# Changes to a nanobody at a helical surface of NusB

The nanobody covered a mostly helical surface of the transcription antitermination protein NusB from *Blochmanniella floridana*, where aliphatic and aromatic side chains lay among small polar ones. Nothing here was measured: every structure and every effect on binding is a prediction.

Target sequence: MKSITRRFARLCALQALYAWQLSKNDYTMISNYVIKIQNIQNFNISYFLTLYIGVIHTIKELNTLMIPYLSRGLKAIDYIEYSVLLIALFELTQCCDVPYKVVINEAIELAKIFGSEKSHKFINGVLDKIITEKLYKG

Starting nanobody: QVQLVESGGGLVQAGGSLRLSCAASGSISSDDFMGWYRQAPGKQRELVAAILIGGLIVYADSVKGRFTLSRDNAKNTVYLQMNSLKPEDTAVYYCNVVVQQLYWGQGTQVTVSS

This is the structural model for those sequences.
């Protein structure tokens, strides 16, 4: 139940972040639009707003985490892949009630739906390195 | 069915302070998004500050260091402490909360005179 509504919230957050990157400076308008057009029964609005607003307001910190693992830097990354990484890293660093294996699985599923044929392998590789090298001390 | 009541607005001189309150009639939890937005005449409503799921608090760049968002769970109330107010902060301030659906308060006017 909670996982199903959060999965839809991630999907909405990805689409909102993609639109935000294209439109610049209208992120409040974008979130209001997304909330208006979606089916409330399947939509965890609080989780959507947390991901979308949280990513935007922590984007510098999230970029700092991912840049060392992007061979061609931020400008060469596909906007969908970038947005998937942003959501996943936000969840890994700020949503401590979500197990990291769930975060990775959800990122891979988003990449399969919206990304290119190999996007999910790229996403998995980047996240695995960040988790083992930066987020866990084990 | 959540009712939100904002209070604490008013007229204040530049450099002054105000404390806005948003009291909720229903229970709100750490799983509920809460935010303060503002709308100046002729402008679109913009986010000022929010408490995200898990307790992370975010602020618009224009208010960082001057505004502080806090919550009193015993009173079901969210506060926005606004210090070092500027004429550009003049707006109607709205709180919102998401409990299964999005609820807005009625708004409270903040006017900052030069």
């Amino acid at each position: 139940m909670k996982s199903i509504t959060r999965r839809f919230a991630r999907l909405c957050a990805l689409q909102a972040l993609y639109a935000w990157q294209l439109s610049k400076n209208d992120y409040t308008m974008i979130s209001n639009y997304v909330i208006k057009i979606q089916n409330i029964q399947n939509f965890n609005i609080s989780y959507f707003l947390t991901l979308y607003i949280g990513v935007i307001h922590t984007i510098k910190e999230l970029n700092t985490l991912m840049i060392p693992y992007l061979s061609r830097g931020l400008k060469a990354i596909d906007y969908i892949e970038y947005s998937v990484l942003l959501i996943a890293l936000f969840e890994l660093t700020q949503c401590c009630d979500v197990p990291y294996k769930v975060v990775i699985n959800e990122a891979i599923e988003l990449a399969k739906i919206f990304g290119s044929e190999k996007s999910h392998k790229f996403i998995n590789g980047v996240l695995d390195k960040i988790i083992t090298e930066k987020l866990y001390k084990g | 069915q959540v009712q939100l009541v904002e209070s604490g607005g008013g007229l204040v001189q530049a450099g002054g302070s105000l404390r806005l309150s948003c009291a909720a009639s229903g229970s709100i939890s750490s799983d509920d998004f809460m935010g303060w937005y503002r709308q100046a005449p002729g402008k679109q409503r913009e986010l000022v500050a929010a408490i995200l799921i898990g307790g992370l608090i975010v602020y618009a760049d224009s208010v960082k260091g001057r505004f502080t968002l806090s919550r009193d769970n015993a009173k079901n109330t969210v506060y926005l402490q606004m210090n070092s107010l500027k004429p550009e902060d003049t707006a109607v301030y709205y709180c919102n909360v998401v409990v299964q659906q999005l609820y807005w308060g009625q708004g409270t006017q903040v006017t900052v005179s030069s």

Residues are numbered sequentially along each chain, not by an antibody scheme. At the start, the nanobody's CDR1, CDR2 and CDR3 loops met the target around Ile45 to His57, while its framework reached target Tyr27 and Thr28. Each variant was built on, and compared with, the best design up to that point, called the template.

## Val98Pro

Predicted affinity rose with Val98Pro in CDR3. The valine had packed against target Ile45 and Ser46 and formed a backbone hydrogen bond to Ser46. Proline gave up that bond but kept the packing and extended it to target Leu49. The added nonpolar contact, or a stiffer loop, may have outweighed the loss. This variant became the template.

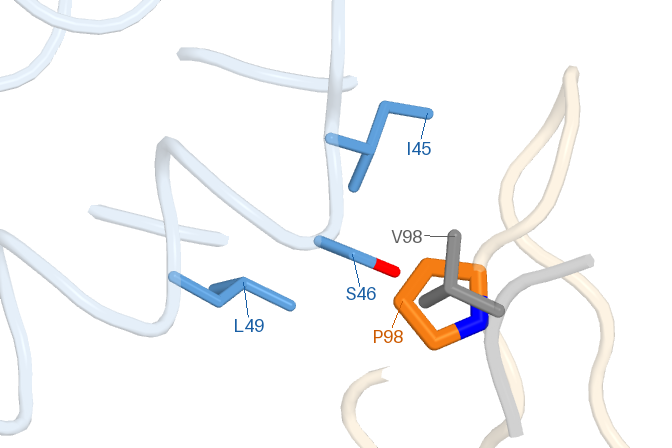
Val98Pro beside target Ile45, Ser46 and Leu49, with the old side chain in gray, the new one in orange and target residues in blue. The close-ups each come from a single predicted structure, whose polar contacts are dashed; the description keeps to bonds found in a majority of the models.

## Leu52Asn and Leu102Met

Combining Leu52Asn in CDR2 with Leu102Met in CDR3 made the modelled interaction much weaker. In the template, Leu52 rested on target Thr50 and Leu102 on target Ile35. The variant could not be placed reliably, so its contacts were unknown. A polar amide may be a poor substitute for leucine against the threonine's methyl group, but the two changes could not be separated.

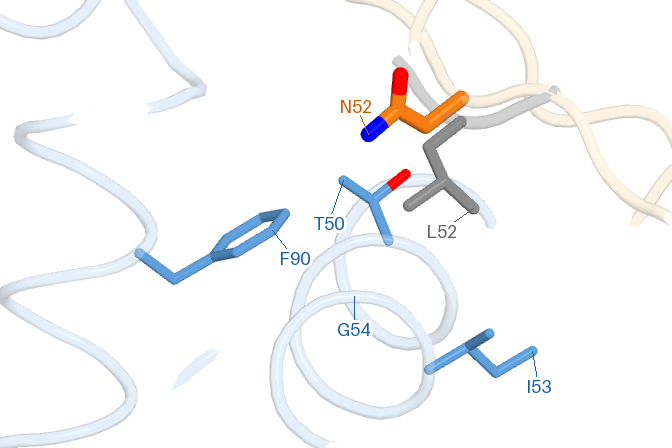
Leu52Asn, overlaid on the template's pose, with target Thr50, Ile53, Gly54 and Phe90.

## Phe33Ser

Phe33Ser in CDR1 caused a large fall in predicted affinity. The phenyl ring had lain across target Ser46, Leu49 and Ile53, and without it no dependable binding position emerged. Serine was probably too small and polar to cover this largely hydrophobic patch.

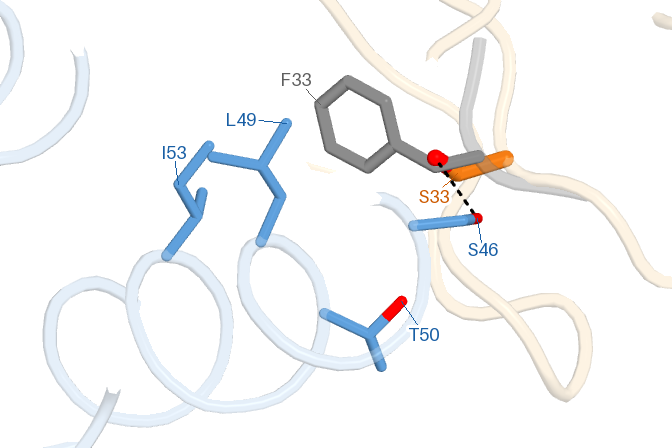
Phe33Ser with target Ser46, Leu49, Thr50 and Ile53.

## Leu52Asn and Ile53Glu

The modelled interaction weakened greatly when CDR2 carried both Leu52Asn and Ile53Glu. The nanobody's Ile53 had packed on target Ser46, Tyr47 and Thr50, with a backbone hydrogen bond to Thr50, which Leu52 also touched. The variant's orientation was uncertain. Putting an amide and a charge in place of these nonpolar neighbors plausibly disrupted the packing, although each one's share was unknown.

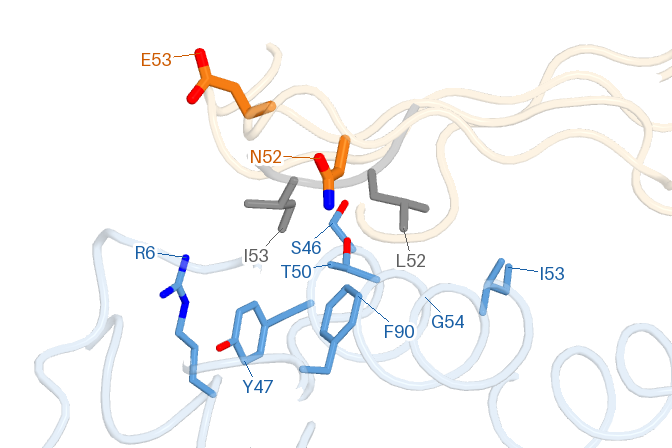
Leu52Asn and Ile53Glu, overlaid on the template's pose, with target Arg6, Ser46, Tyr47, Thr50, Ile53, Gly54 and Phe90.

## Leu52Phe

With Leu52Phe alone, predicted affinity fell steeply. Leucine's fit against target Thr50 gave way to a complex that could not be modelled with confidence. Because phenylalanine is also hydrophobic, the result suggested that shape mattered here, with the rigid ring perhaps too bulky.

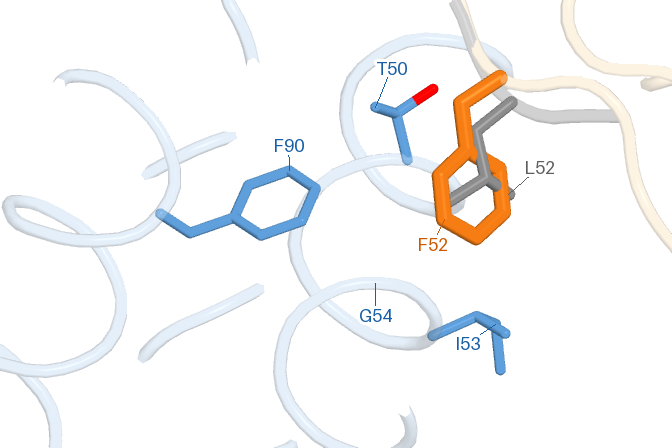
Leu52Phe with target Thr50, Ile53, Gly54 and Phe90.

## Leu52Ile and Tyr59Trp

Leu52Ile with Tyr59Trp, both in CDR2, gave a far weaker modelled interaction and no trustworthy arrangement of the partners. Tyr59 had only grazed target His57 in this template, whereas Leu52 packed on target Thr50. Isoleucine branches closer to the backbone than leucine and may have fitted poorly, but the larger tryptophan could also have contributed.

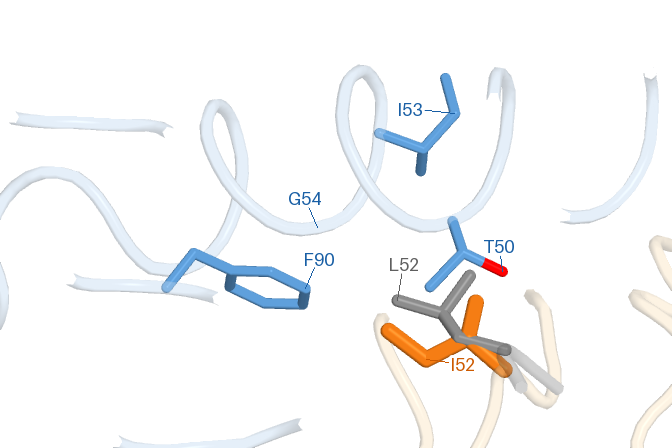
Leu52Ile with target Thr50, Ile53, Gly54 and Phe90.

## Leu56Phe and Leu102Asp

Predicted affinity fell on pairing Leu56Phe in CDR2 with Leu102Asp in CDR3. Leu56 had packed against target Phe90 and Gln94, and the phenylalanine lay against target Thr58 instead. Asp102 lost the leucine's contact with target Ile35 and found no lasting replacement, consistent with a short, charged side chain being ill suited to a nonpolar partner. Either change could have accounted for the decline.

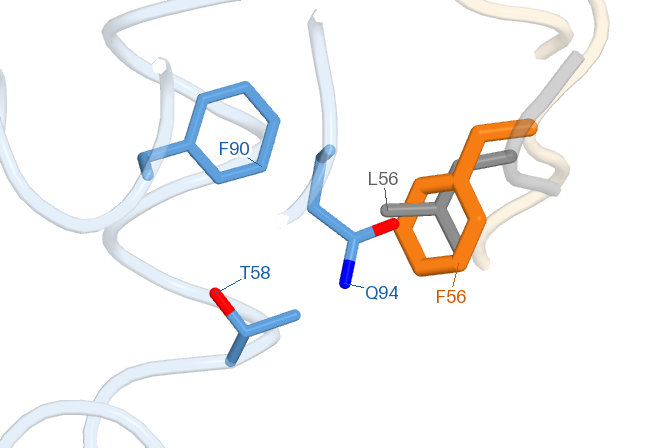
Leu56Phe with target Thr58, Phe90 and Gln94.

## Leu52Ser

The single change Leu52Ser left the modelled interaction much weaker, with the binding position unresolved. Serine probably could not fill the space leucine occupied against target Thr50. Both a smaller and a larger side chain had now been costly on their own, pointing to a close steric fit.

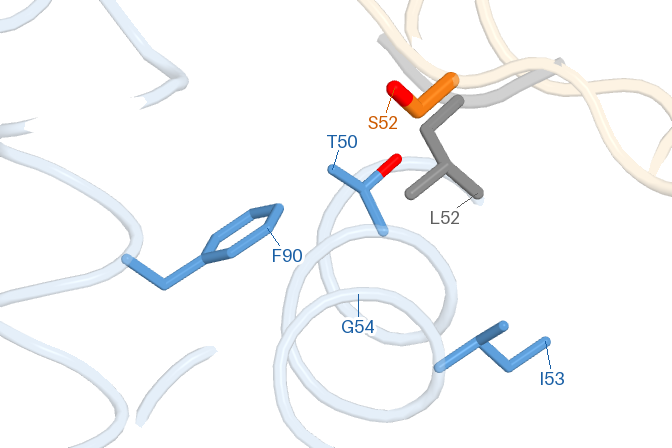
Leu52Ser, overlaid on the template's pose, with target Thr50, Ile53, Gly54 and Phe90.

## Leu52Ile and Leu102Phe

A sharp drop in predicted affinity followed Leu52Ile with Leu102Phe. The leucines had touched target Thr50 and Ile35, respectively, and the variant gave no reliable model from which to read new contacts. Isoleucine at 52 had now accompanied a large loss with different partner changes, which implicated it without isolating it.

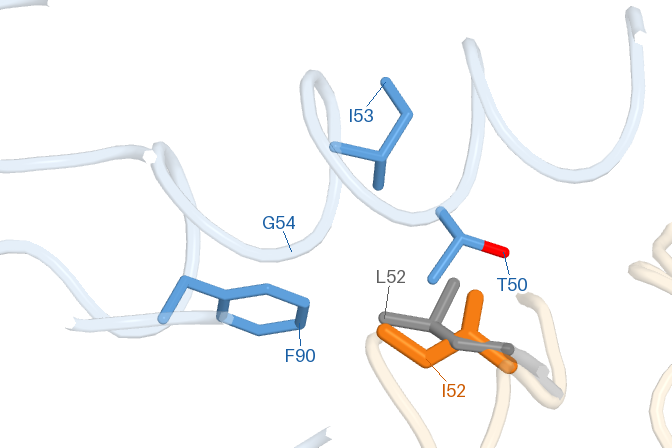
Leu52Ile with target Thr50, Ile53, Gly54 and Phe90.

## Phe33Arg and Tyr59Val

Phe33Arg together with Tyr59Val greatly weakened the modelled interaction, and the nanobody's placement became doubtful. Arginine brought a flexible, charged chain to the position that had covered target Ser46, Leu49 and Ile53. That seemed a likelier cause than shortening Tyr59, which merely brushed target His57, though neither change was tested alone.

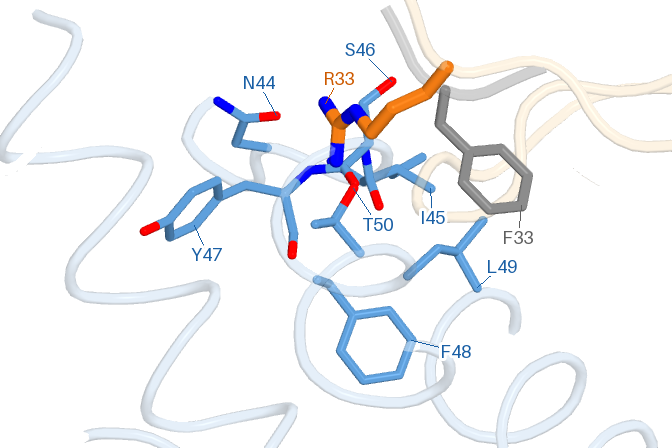
Phe33Arg, overlaid on the template's pose, with target Asn44, Ile45, Ser46, Tyr47, Phe48, Leu49 and Thr50.

## Leu52Asn and Pro98Ser

Predicted affinity was far lower with Leu52Asn and Pro98Ser. The changes removed the leucine that met target Thr50 and the proline that met target Ile45, Ser46 and Leu49, and no convincing complex resulted. Every variant containing Asn52 had fared similarly, so little could be inferred about serine at 98.

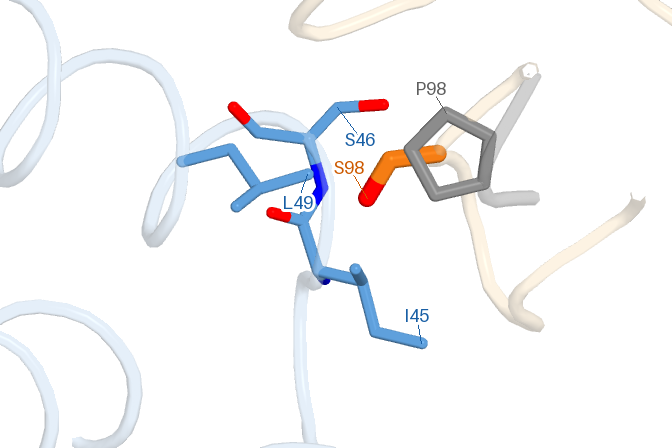
Pro98Ser, overlaid on the template's pose, with target Ile45, Ser46 and Leu49.

## Gln100Asp and Leu102Gln

The CDR3 pair Gln100Asp and Leu102Gln made the modelled interaction stronger. Asp100, like the glutamine before it, only skimmed target Ile45. Gln102 kept the leucine's packing on target Ile35 and also reached Ile45. Glutamine's methylene groups can lie on nonpolar residues while its amide stays solvated, which may have suited this spot, but the gain belonged to the pair. Both changes were carried forward.

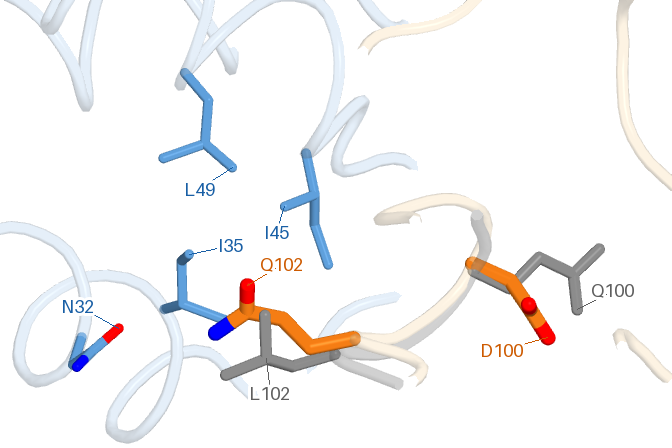
Gln100Asp and Leu102Gln with target Asn32, Ile35, Ile45 and Leu49.

## Ile53Val and Val99Gln

Ile53Val in CDR2 and Val99Gln in CDR3 together raised predicted affinity. The smaller Val53, still branched and nonpolar, preserved the packing on target Ser46, Tyr47 and Thr50 and the backbone hydrogen bond to Thr50. Val99 had lightly touched target Phe43 and Ile45, and Gln99 grazed only Ile45.

Elsewhere, nanobody Asp31 regained a salt bridge to target Lys2 seen in the starting design, while framework Leu47 lost its packing on target Tyr27. A small shift of the whole nanobody may have helped, since the local contacts offered no clear explanation. The variant became the new template.

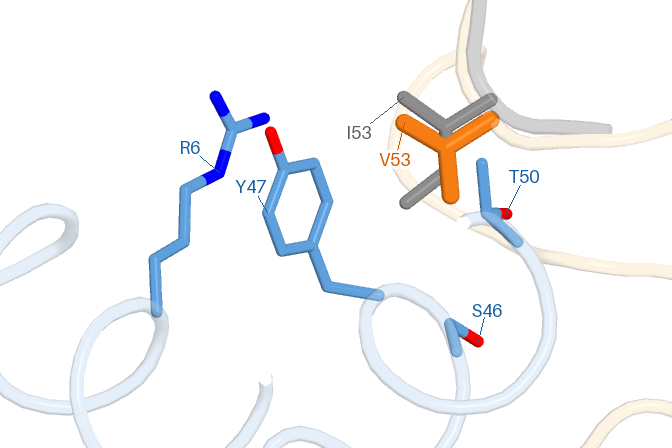
Ile53Val with target Arg6, Ser46, Tyr47 and Thr50.

## Phe33Gln

The modelled interaction became much weaker with Phe33Gln. In this template, Phe33 formed a backbone hydrogen bond to target Ser46 and packed on target Ser46, Leu49 and Ile53, whereas the variant had no well-defined position. Glutamine is longer than serine but likewise lacks a broad nonpolar face, which was probably what the patch required.

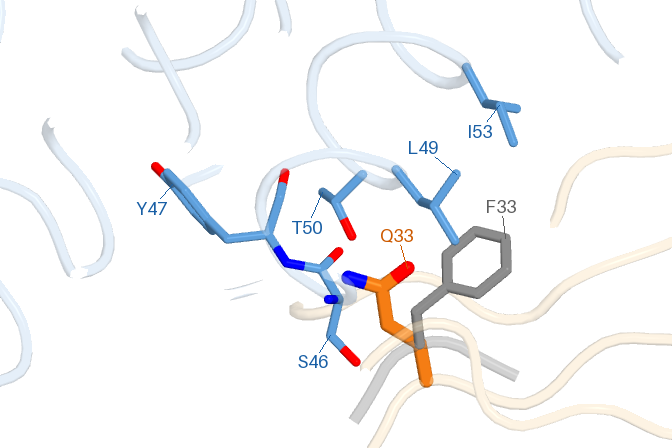
Phe33Gln, overlaid on the template's pose, with target Ser46, Tyr47, Leu49, Thr50 and Ile53.

## Asp100Ser

Asp100Ser in CDR3 lowered predicted affinity by a large margin. The aspartate's marginal contact with target Ile45 disappeared, as did a backbone hydrogen bond between framework Leu47 and target Thr28. These modest losses did not readily explain so large an effect. Asp100 may have acted indirectly, through loop shape or charge.

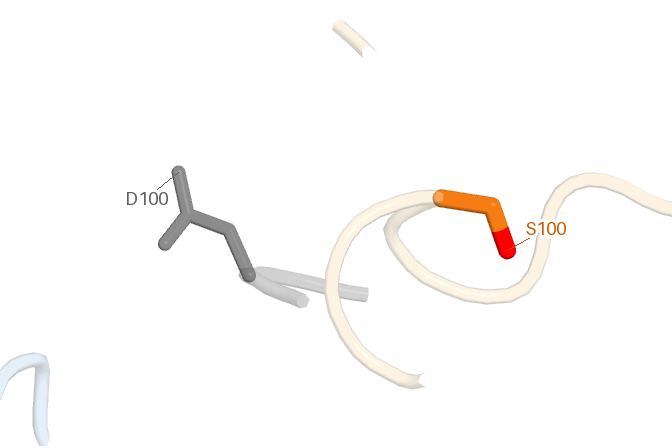
Asp100Ser, with the template overlaid on the variant's pose and no target residue near enough to be drawn.

## Leu56Asn and Pro98Val

Predicted affinity stayed about level with Leu56Asn and Pro98Val. Asn56 traded the leucine's packing on target Phe90 and Gln94 for a hydrogen bond to Gln94. Pro98 had touched only target Ile45 in this template, and valine kept that contact while restoring the packing and backbone hydrogen bond at target Ser46. Framework Leu47 lost its backbone hydrogen bond to target Thr28. Gains and losses may have cancelled, and the template was retained.

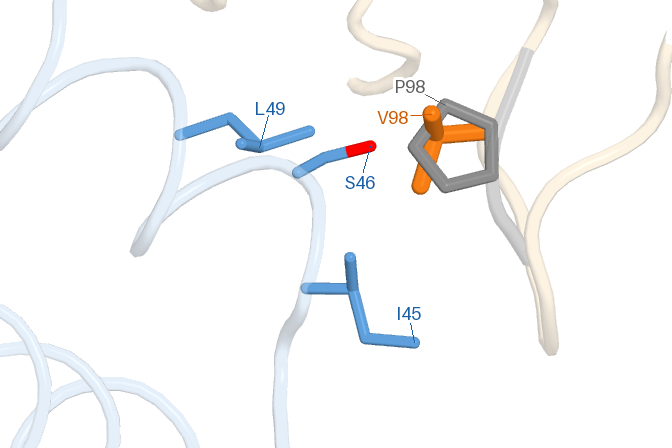
Pro98Val with target Ile45, Ser46 and Leu49.

## The resulting design

The best design carried Ile53Val, Val98Pro, Val99Gln, Gln100Asp and Leu102Gln. Its predicted affinity was far above that of the starting nanobody, and its interface was modelled with confidence.

Final nanobody: QVQLVESGGGLVQAGGSLRLSCAASGSISSDDFMGWYRQAPGKQRELVAAILVGGLIVYADSVKGRFTLSRDNAKNTVYLQMNSLKPEDTAVYYCNVPQDQQYWGQGTQVTVSS

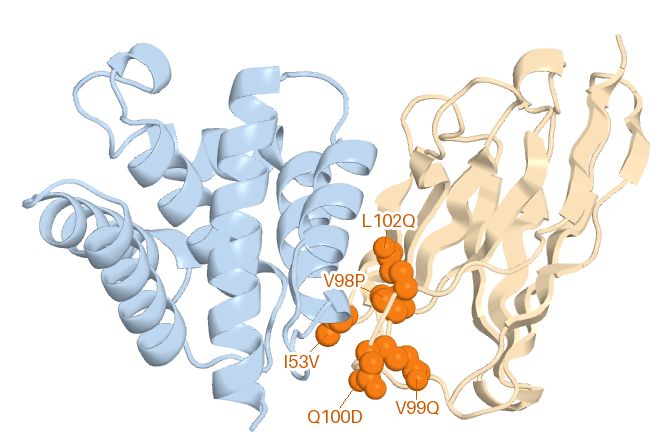
The whole final complex, with the target in pale blue, the nanobody in pale orange and side chains that differ from the start as orange spheres.

## What the predictions favored at this surface

The predictions favored closely fitted nonpolar side chains over the target helix bearing Ser46, Leu49, Thr50 and Ile53. On the nanobody, this meant the aromatic ring of Phe33, the shape of Leu52 and a branched aliphatic residue at 53, with its backbone bonded to target Thr50. Nanobody Asp31 paired with target Lys2, and framework residues and Val58 and Tyr59 extended the interface to target Thr28, Met29 and His57.

Polar groups were better accommodated away from that core. Near target Ile35 and Ile45, the favored CDR3 combined Pro98, Gln99, Asp100 and Gln102, although proline's advantage was shown only in the starting design. Near target Gln94, either leucine or a hydrogen-bonding asparagine appeared workable at nanobody position 56.

The predictions argued against polar or charged replacements for Phe33, any of the tested replacements for Leu52, the pairing of Phe56 with Asp102, and exchanging Asp100 for serine despite how little of the target it touched.